The target, an AsnC family protein from Rhodobacterales: MTCVFIQIRCAPGKTYQVADALSLKEVHSEMYSTSGDFDLLLKIYVPEGKDVGRYINELIGPIEGIQRTLTTLTFSAF

The starting nanobody (VHH), numbered sequentially along its chain: EVQLVESGGGLVQPGGSLRLSCTASGMSFDIYAMGWYRQAPGNQRELAATIYNDGDTEYADSVKGRFTISRDKNTVYLQMNSLKPEDTAVYYCHLDLLIRVYEYEHYWGQGTQVTVSS

Here is the predicted structure of the unmutated complex.
């Protein structure tokens, strides 16, 4: 399992709808609303051997209201 | 300004075929993926097919062997054969633009209705 963080910018007024849809998928270990250029921050685990970009696309692709995503890979925990 | 223009929907008999198309324009970034998601009344939007910038494709299990996705430049096509009543849905063109590594902008078309009458 590889830990990644996803920042999501939602369409105006859509943040709660997006958060609800993500919660129903039960894929995040943590999810927060955030200030700044993004509206949500997710912590998820990607199975070993999976293409990270494809895994994330499959996970969030069906969810309407998402305008922009930024995935941050992690390499080591301290 | 990014625009997605969809066409090819309509009413068809079970066992029939339709070909959807979607043309993207106005992009400032390279296309990472284009494809189709569908939504029947009362259901969540689900993947039908996606084609990536390397030519790799991905299909929902329910459409494998019947649907074929292809892309020519900024236009994506979905060839839908052996259509069933359960394929009835609004089909939304989906576009992901590559801003930089692991950063994408996501766009949706307005949707086109596909109805398979039994």
């Amino acid at each position: 399992m590889t830990c990644v963080f996803i920042q999501i910018r939602c369409a105006p007024g859509k943040t709660y709808q997006v958060a609800d849809a993500l919660s129903l998928k039960e894929v995040h270990s943590e999810m927060y609303s955030t200030s700044g250029d993004f509206d949500l921050l997710l912590k998820i685990y990607v199975p070993e051997g999976k293409d990270v970009g494809r895994y994330i696309n499959e996970l969030i692709g069906p969810i309407e209201g998402i305008q922009r995503t930024l995935t941050t890979l992690t390499f080591s925990a301290f | 300004e990014v625009q997605l223009v969809e066409s090819g929907g309509g009413l068809v008999q079970p066992g029939g075929s339709l070909r959807l198309s979607c043309t993207a324009s106005g992009m400032s970034f390279d296309i990472y993926a284009m494809g189709w998601y569908r939504q029947a009344p009362g259901n969540q939007r689900e993947l039908a097919a996606t084609i990536y910038n390397d030519g790799d494709t991905e299909y929902a299990d329910s459409v494998k062997g019947r649907f074929t996705i292809s892309r020519d430049k900024n236009t994506v096509y979905l060839q839908m054969n052996s259509l069933k009543p359960e394929d009835t849905a609004v089909y939304y063109c989906h576009l992901d633009l590559l801003i930089r590594v692991y950063e994408y902008e996501h766009y949706w078309g307005q949707g086109t209705q596909v109805t398979v009458s039994s």

The site comprised a helix bearing target Arg54, Asn57 and Glu58, a loop around Glu64, and a strand running through Gln67 to Thr71. The binder's CDR2 faced the helix, its framework met the loop, and its CDR3 paired with the strand through backbone hydrogen bonds. All structures were computed, and every verdict on binding reflects a prediction rather than a measurement. Each step was compared with the best design so far, the incumbent.

## Step 1: Asp96Asn

Asp96Asn in CDR3 left predicted binding about the same. Asp96 had grazed target Asn57, whereas the amide hydrogen-bonded to it. Binder His106 meanwhile lost its packing on target Thr69, and the mutation was not kept.

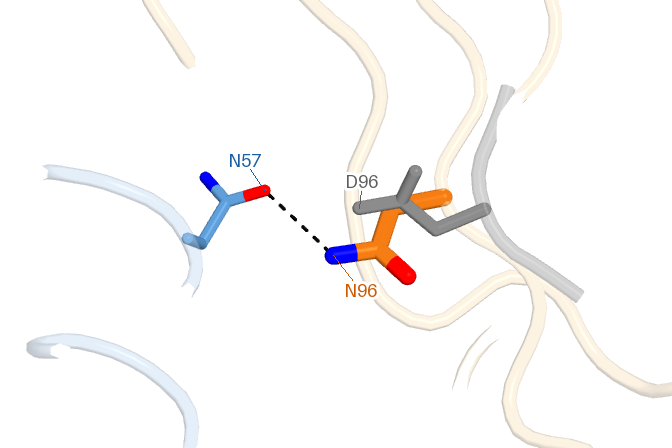
Asp96Asn beside target Asn57, with the old side chain gray, the new one orange and target residues blue. Here and below, any dashes link polar atoms that lie close in one sampled model; the text follows the consensus of the predictions, so the two can differ.

## Step 2: Asp96Ser + Glu103Trp

With Asp96Ser + Glu103Trp, both in CDR3, the modelled interface deteriorated. Serine, like aspartate, only brushed target Asn57. Tryptophan still packed on target Leu70 but gave up the salt bridge to Arg68, the likelier cost.

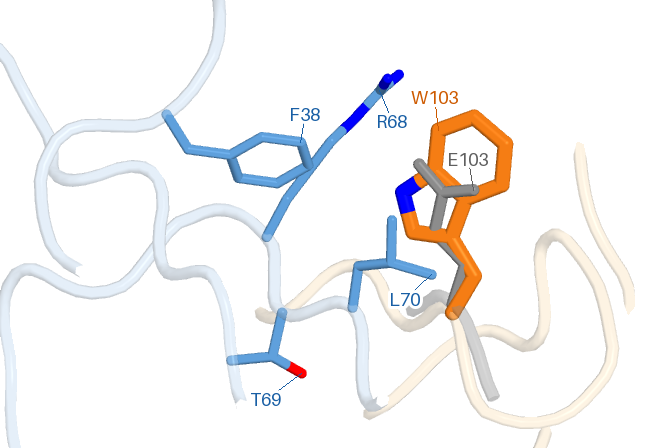
Glu103Trp with target Phe38, Arg68, Thr69 and Leu70.

## Step 3: Tyr52Ala

Tyr52Ala in CDR2 gave a predicted loss. The tyrosine had rested on target Arg54 and hydrogen-bonded to Asn57. Alanine made no lasting contact, presumably being too short to reach the helix.

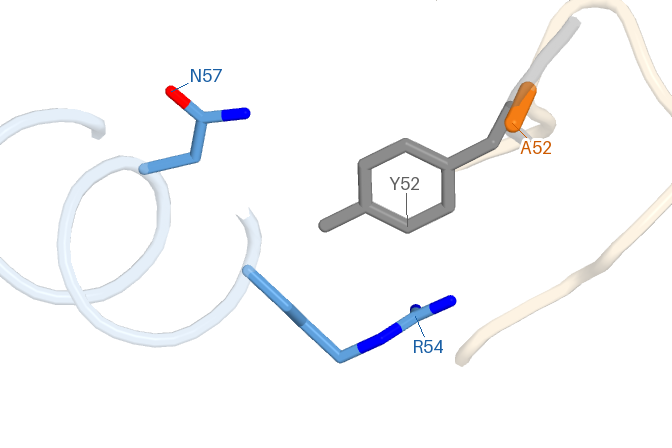
Tyr52Ala with target Arg54 and Asn57.

## Step 4: Tyr32Pro + Asp96Asn

Tyr32Pro + Asp96Asn was far less likely to bind, by the model. Asn96 again bonded to target Asn57 and had been neutral alone, which implicated the proline in CDR1. Tyr32 had only skimmed target Gly53 and Arg54, so losing that touch hardly explained the drop. Proline may have distorted the loop.

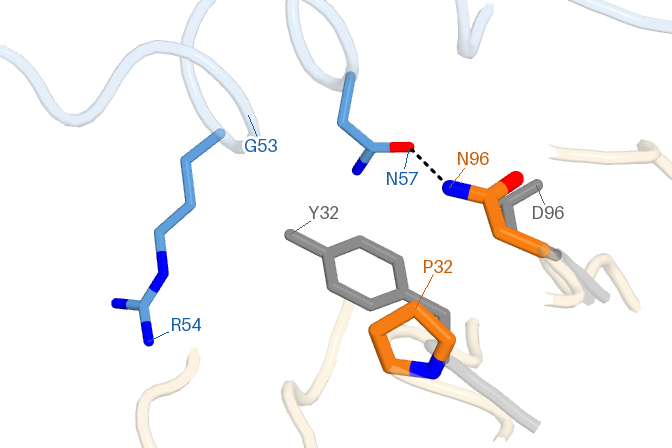
Tyr32Pro + Asp96Asn with target Gly53, Arg54 and Asn57.

## Step 5: Asp96Met + Tyr104Phe

Asp96Met + Tyr104Phe made little predicted difference. Methionine packed on target Ile56 and Asn57, while Phe104 in CDR3 kept the backbone bond to Thr69 and added contact with Gly53. The extra packing brought no net benefit, and the incumbent stood.

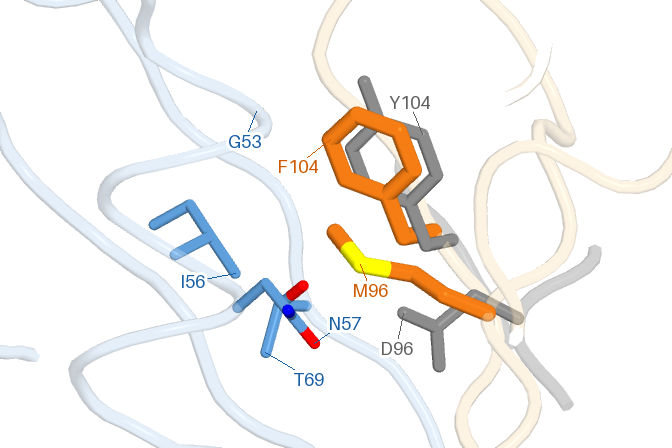
Tyr104Phe + Asp96Met with target Gly53, Ile56, Asn57 and Thr69.

## Step 6: Thr50Leu + Glu105Pro

Thr50Leu + Glu105Pro caused a large predicted loss, and the binder could not be placed reliably. Thr50 in CDR2 had made no steady contact, while Glu105 in CDR3 had lain against target Arg68. Proline restricts the backbone and may have upset strand pairing, though the leucine could also have contributed.

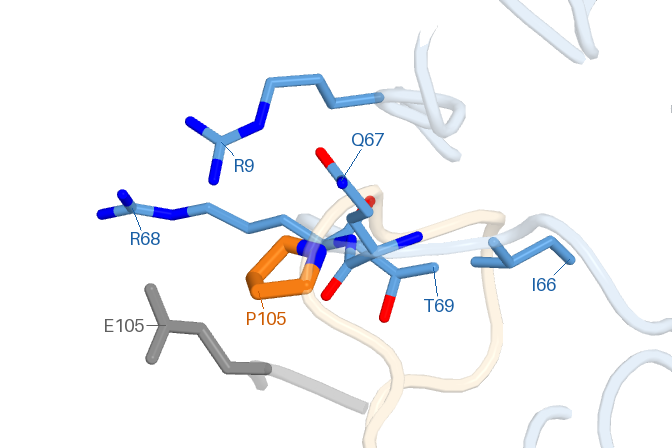
Glu105Pro, laid onto the earlier design's pose, with target Arg9 and Ile66 through Thr69.

## Step 7: Tyr32Leu + Glu103Gln

Tyr32Leu + Glu103Gln was expected to be a much weaker binder. Leu32 made no steady contact, and Gln103 left target Arg68 and Leu70 to hydrogen-bond with Thr72. The pose shifted, breaking the salt bridge from binder Arg45 to target Glu64. Either mutation could have loosened the original placement.

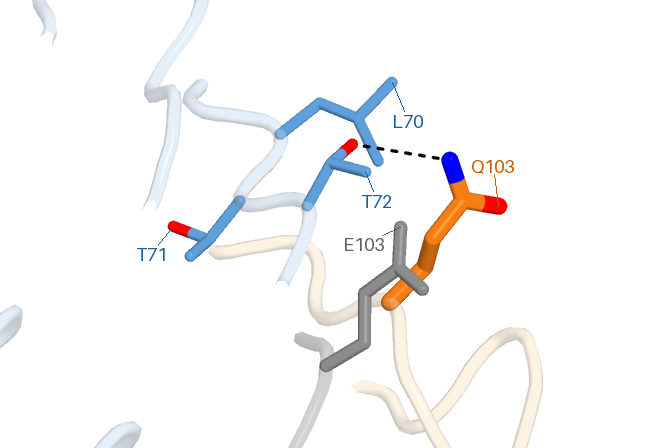
Glu103Gln, with the old binder laid onto the new pose, beside target Leu70, Thr71 and Thr72.

## Step 8: His106Ser

After His106Ser in CDR3, the modelled interface deteriorated sharply. Histidine had packed against target Ile60 and Ile66 through Thr69, bonding to the Gln67 backbone and to Thr69. Serine retained only a faint touch on Gln67, suggesting that this partly hydrophobic patch needed a larger side chain.

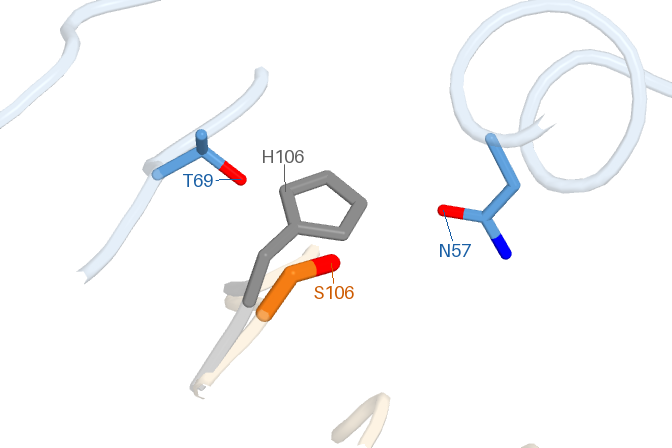
His106Ser, with the old binder laid onto the new pose, beside target Asn57 and Thr69.

## Step 9: His94Asn + Ile99Gln

His94Asn + Ile99Gln, both in CDR3, made binding far less likely, by the model, and yielded no trustworthy pose. Ile99 had packed on target Arg68, while His94 had no steady partner. These modest contacts did not explain so large an effect.

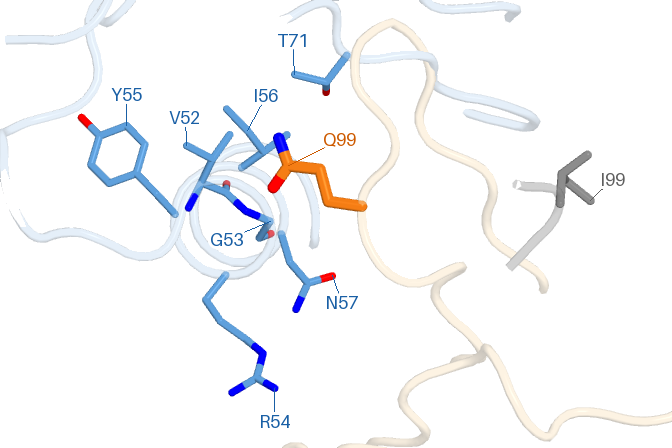
Ile99Gln, laid onto the earlier design's pose, with target Val52 through Asn57 and Thr71.

## Step 10: Glu105Trp + His106Arg

A large predicted loss followed Glu105Trp + His106Arg, with no dependable placement. Both original residues had packed on target Arg68. The pair removed an acid and added a positive charge near that arginine, so repulsion or crowding was plausible.

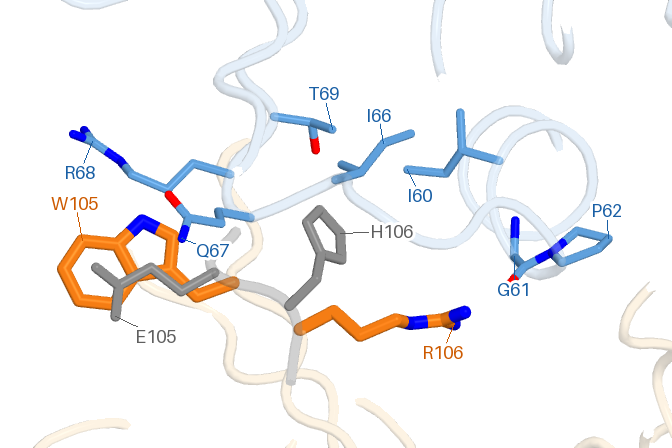
His106Arg + Glu105Trp with target Ile60, Gly61, Pro62 and Ile66 through Thr69.

## Step 11: Tyr52Asn

Tyr52Asn was expected to bind more weakly. Asparagine scarcely reached target Arg54 and lost the bond to Asn57. As with alanine, a short side chain apparently could not replace the ring, even when polar.

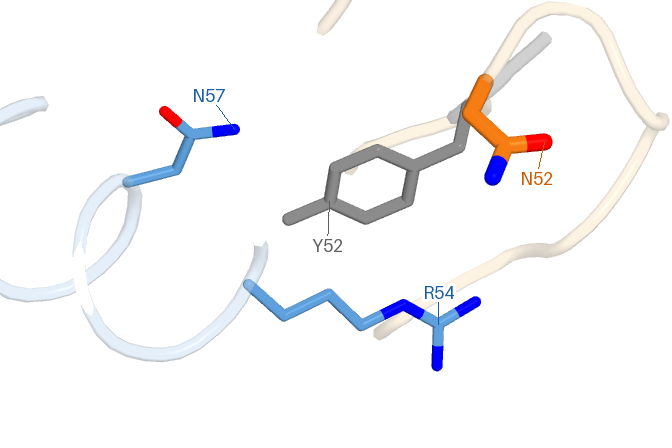
Tyr52Asn with target Arg54 and Asn57.

## Step 12: Glu58Asn

Glu58Asn in CDR2 produced a predicted gain and became the incumbent. The binder's glutamate had pressed against the target's own Glu58, and the neutral amide hydrogen-bonded to it instead, probably relieving repulsion. Binder Tyr52 also gained packing on target Asn57, and binder Asp96 a hydrogen bond to it.

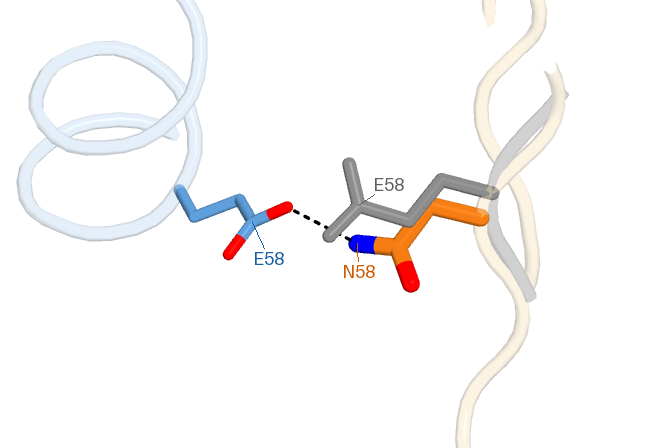
Binder Glu58Asn facing target Glu58.

## Step 13: Asp96Asn + Tyr104His

With Asp96Asn + Tyr104His, the modelled interface improved, and both were carried forward. Each position kept its bond, 96 to target Asn57 and 104 to the Thr69 backbone. Binder Tyr32 gained packing on target Gly53 and a bond to the Arg54 backbone, but that had also happened in step 1 without benefit. Neither mutation could be credited alone.

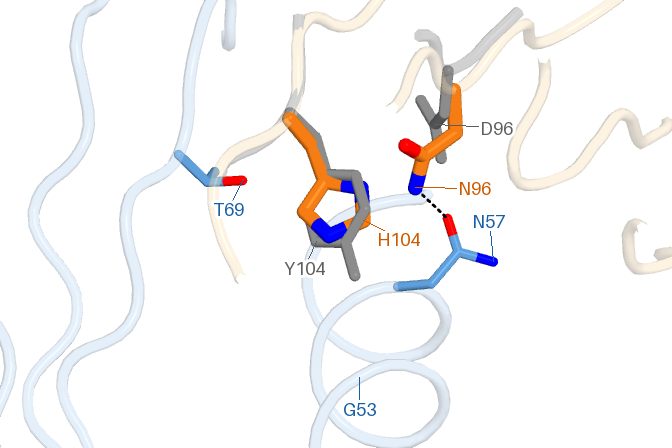
Tyr104His + Asp96Asn with target Gly53, Asn57 and Thr69.

## Step 14: Glu103Asp + His106Phe

Glu103Asp + His106Phe was more likely to bind, by the model, and replaced the incumbent. Aspartate preserved the salt bridge to target Arg68 and the packing on Leu70. Phenylalanine lost the hydrogen bond to Thr69 but kept the Gln67 backbone bond, and its nonpolar ring may have suited Ile60 and Ile66. Binder Glu105 switched its salt bridge from target Arg68 to Arg9. The two contributions were not separated.

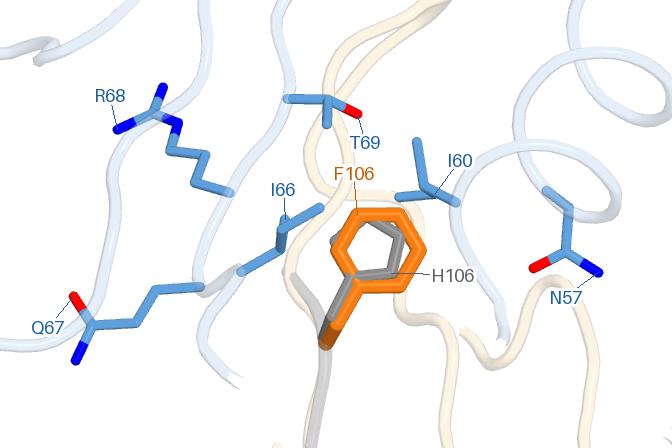
His106Phe with target Asn57, Ile60 and Ile66 through Thr69.

## Step 15: Tyr52Ile + Asp103Arg

Tyr52Ile + Asp103Arg brought a large predicted loss. Isoleucine still packed on target Arg54 but could not hydrogen-bond to Asn57 or Glu58. Arg103 stayed on target Leu70 while replacing the acid that had paired with Arg68. Both changes probably hurt.

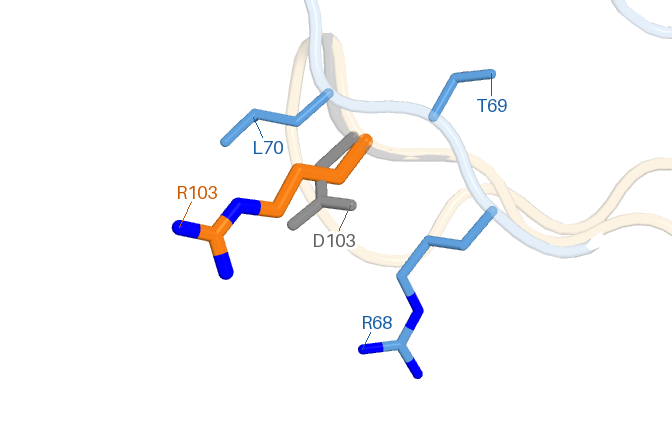
Asp103Arg with target Arg68, Thr69 and Leu70.

## Step 16: Asp54Glu + Phe106Trp

Asp54Glu + Phe106Trp left the modelled interface about level and was not kept. The longer CDR2 acid maintained the salt bridge to target Arg54. Tryptophan covered the same patch as phenylalanine, reached target Asn57 and bonded to Thr69, but binder Glu105 lost its contacts with target Arg9 and Arg68.

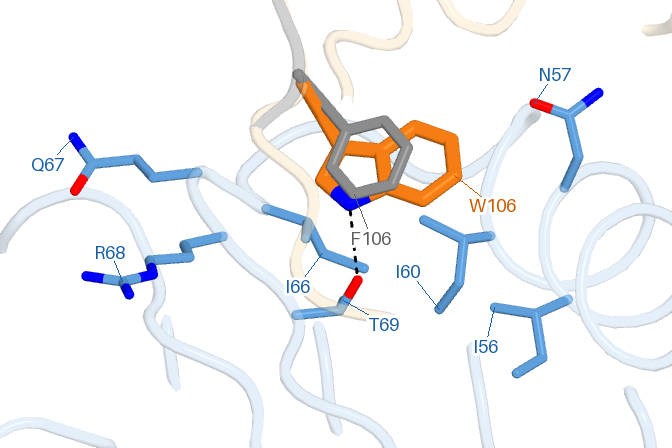
Phe106Trp with target Ile56, Asn57, Ile60 and Ile66 through Thr69.

## Step 17: Ala33Phe

Ala33Phe in CDR1 made binding less likely, by the model. The ring packed on target Asn57, which alanine had only grazed. However, binder Tyr52 lost its bond to that residue, and Tyr32 lost contacts with target Gly53 and Arg54. The added bulk seemed to displace useful neighbours.

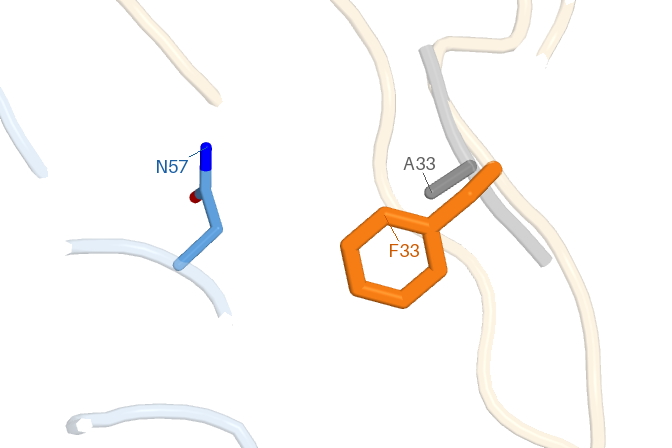
Ala33Phe beside target Asn57.

## Step 18: Phe106Ile

Phe106Ile was expected to bind about as well as the incumbent, which stayed. Isoleucine packed on target Ile66 and Gln67 and kept the backbone bond, though it no longer covered Ile60, Arg68 or Thr69. A ring was apparently dispensable here.

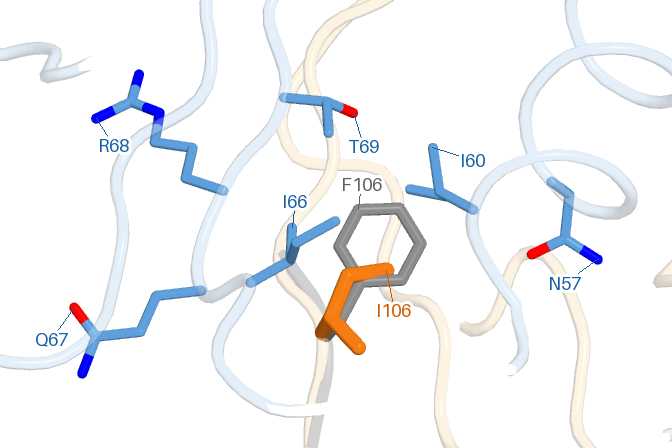
Phe106Ile with target Asn57, Ile60 and Ile66 through Thr69.

## The final design

The best design, from step 14, carried Glu58Asn + Asp96Asn + Glu103Asp + Tyr104His + His106Phe. Its interface was modelled with confidence, and it was expected to be a far stronger binder than the start.

Final sequence: EVQLVESGGGLVQPGGSLRLSCTASGMSFDIYAMGWYRQAPGNQRELAATIYNDGDTNYADSVKGRFTISRDKNTVYLQMNSLKPEDTAVYYCHLNLLIRVYDHEFYWGQGTQVTVSS

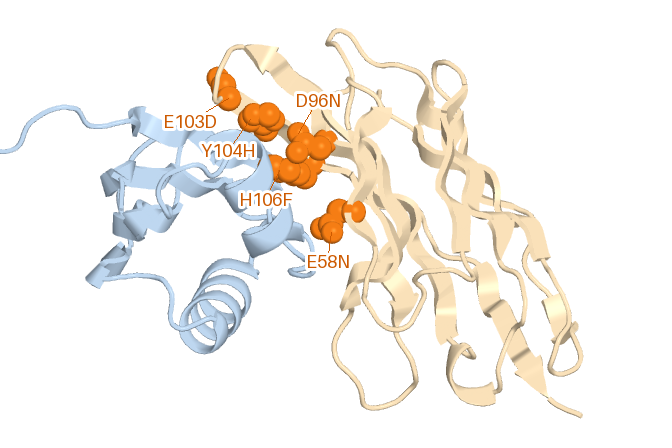
The final complex, target pale blue and binder pale orange, with side chains that differ from the start as orange spheres.

## What the target wants

Along the target strand, the predictions favored a CDR3 paired through the backbones of binder residues 102, 104 and 106. Position 106 suited a sizeable uncharged side chain near target Ile66, with histidine, phenylalanine, tryptophan and isoleucine all accommodated. An acid at binder 103 was favored opposite target Arg68, although every replacement came with a second mutation.

Along the helix, the predictions favored tyrosine at binder 52 and a neutral amide at 58, facing target Glu58. Acids at binder 54 and 56 paired with target Arg54, and framework Arg45 with target Glu64, though their necessity went untested.

The model disfavored serine at binder 106, short side chains at 52, an acid at 58 and a bulky ring at 33. With less certainty, since they came in paired mutations, it also disfavored replacing Tyr32, proline at 105 and positive charge near target Arg68.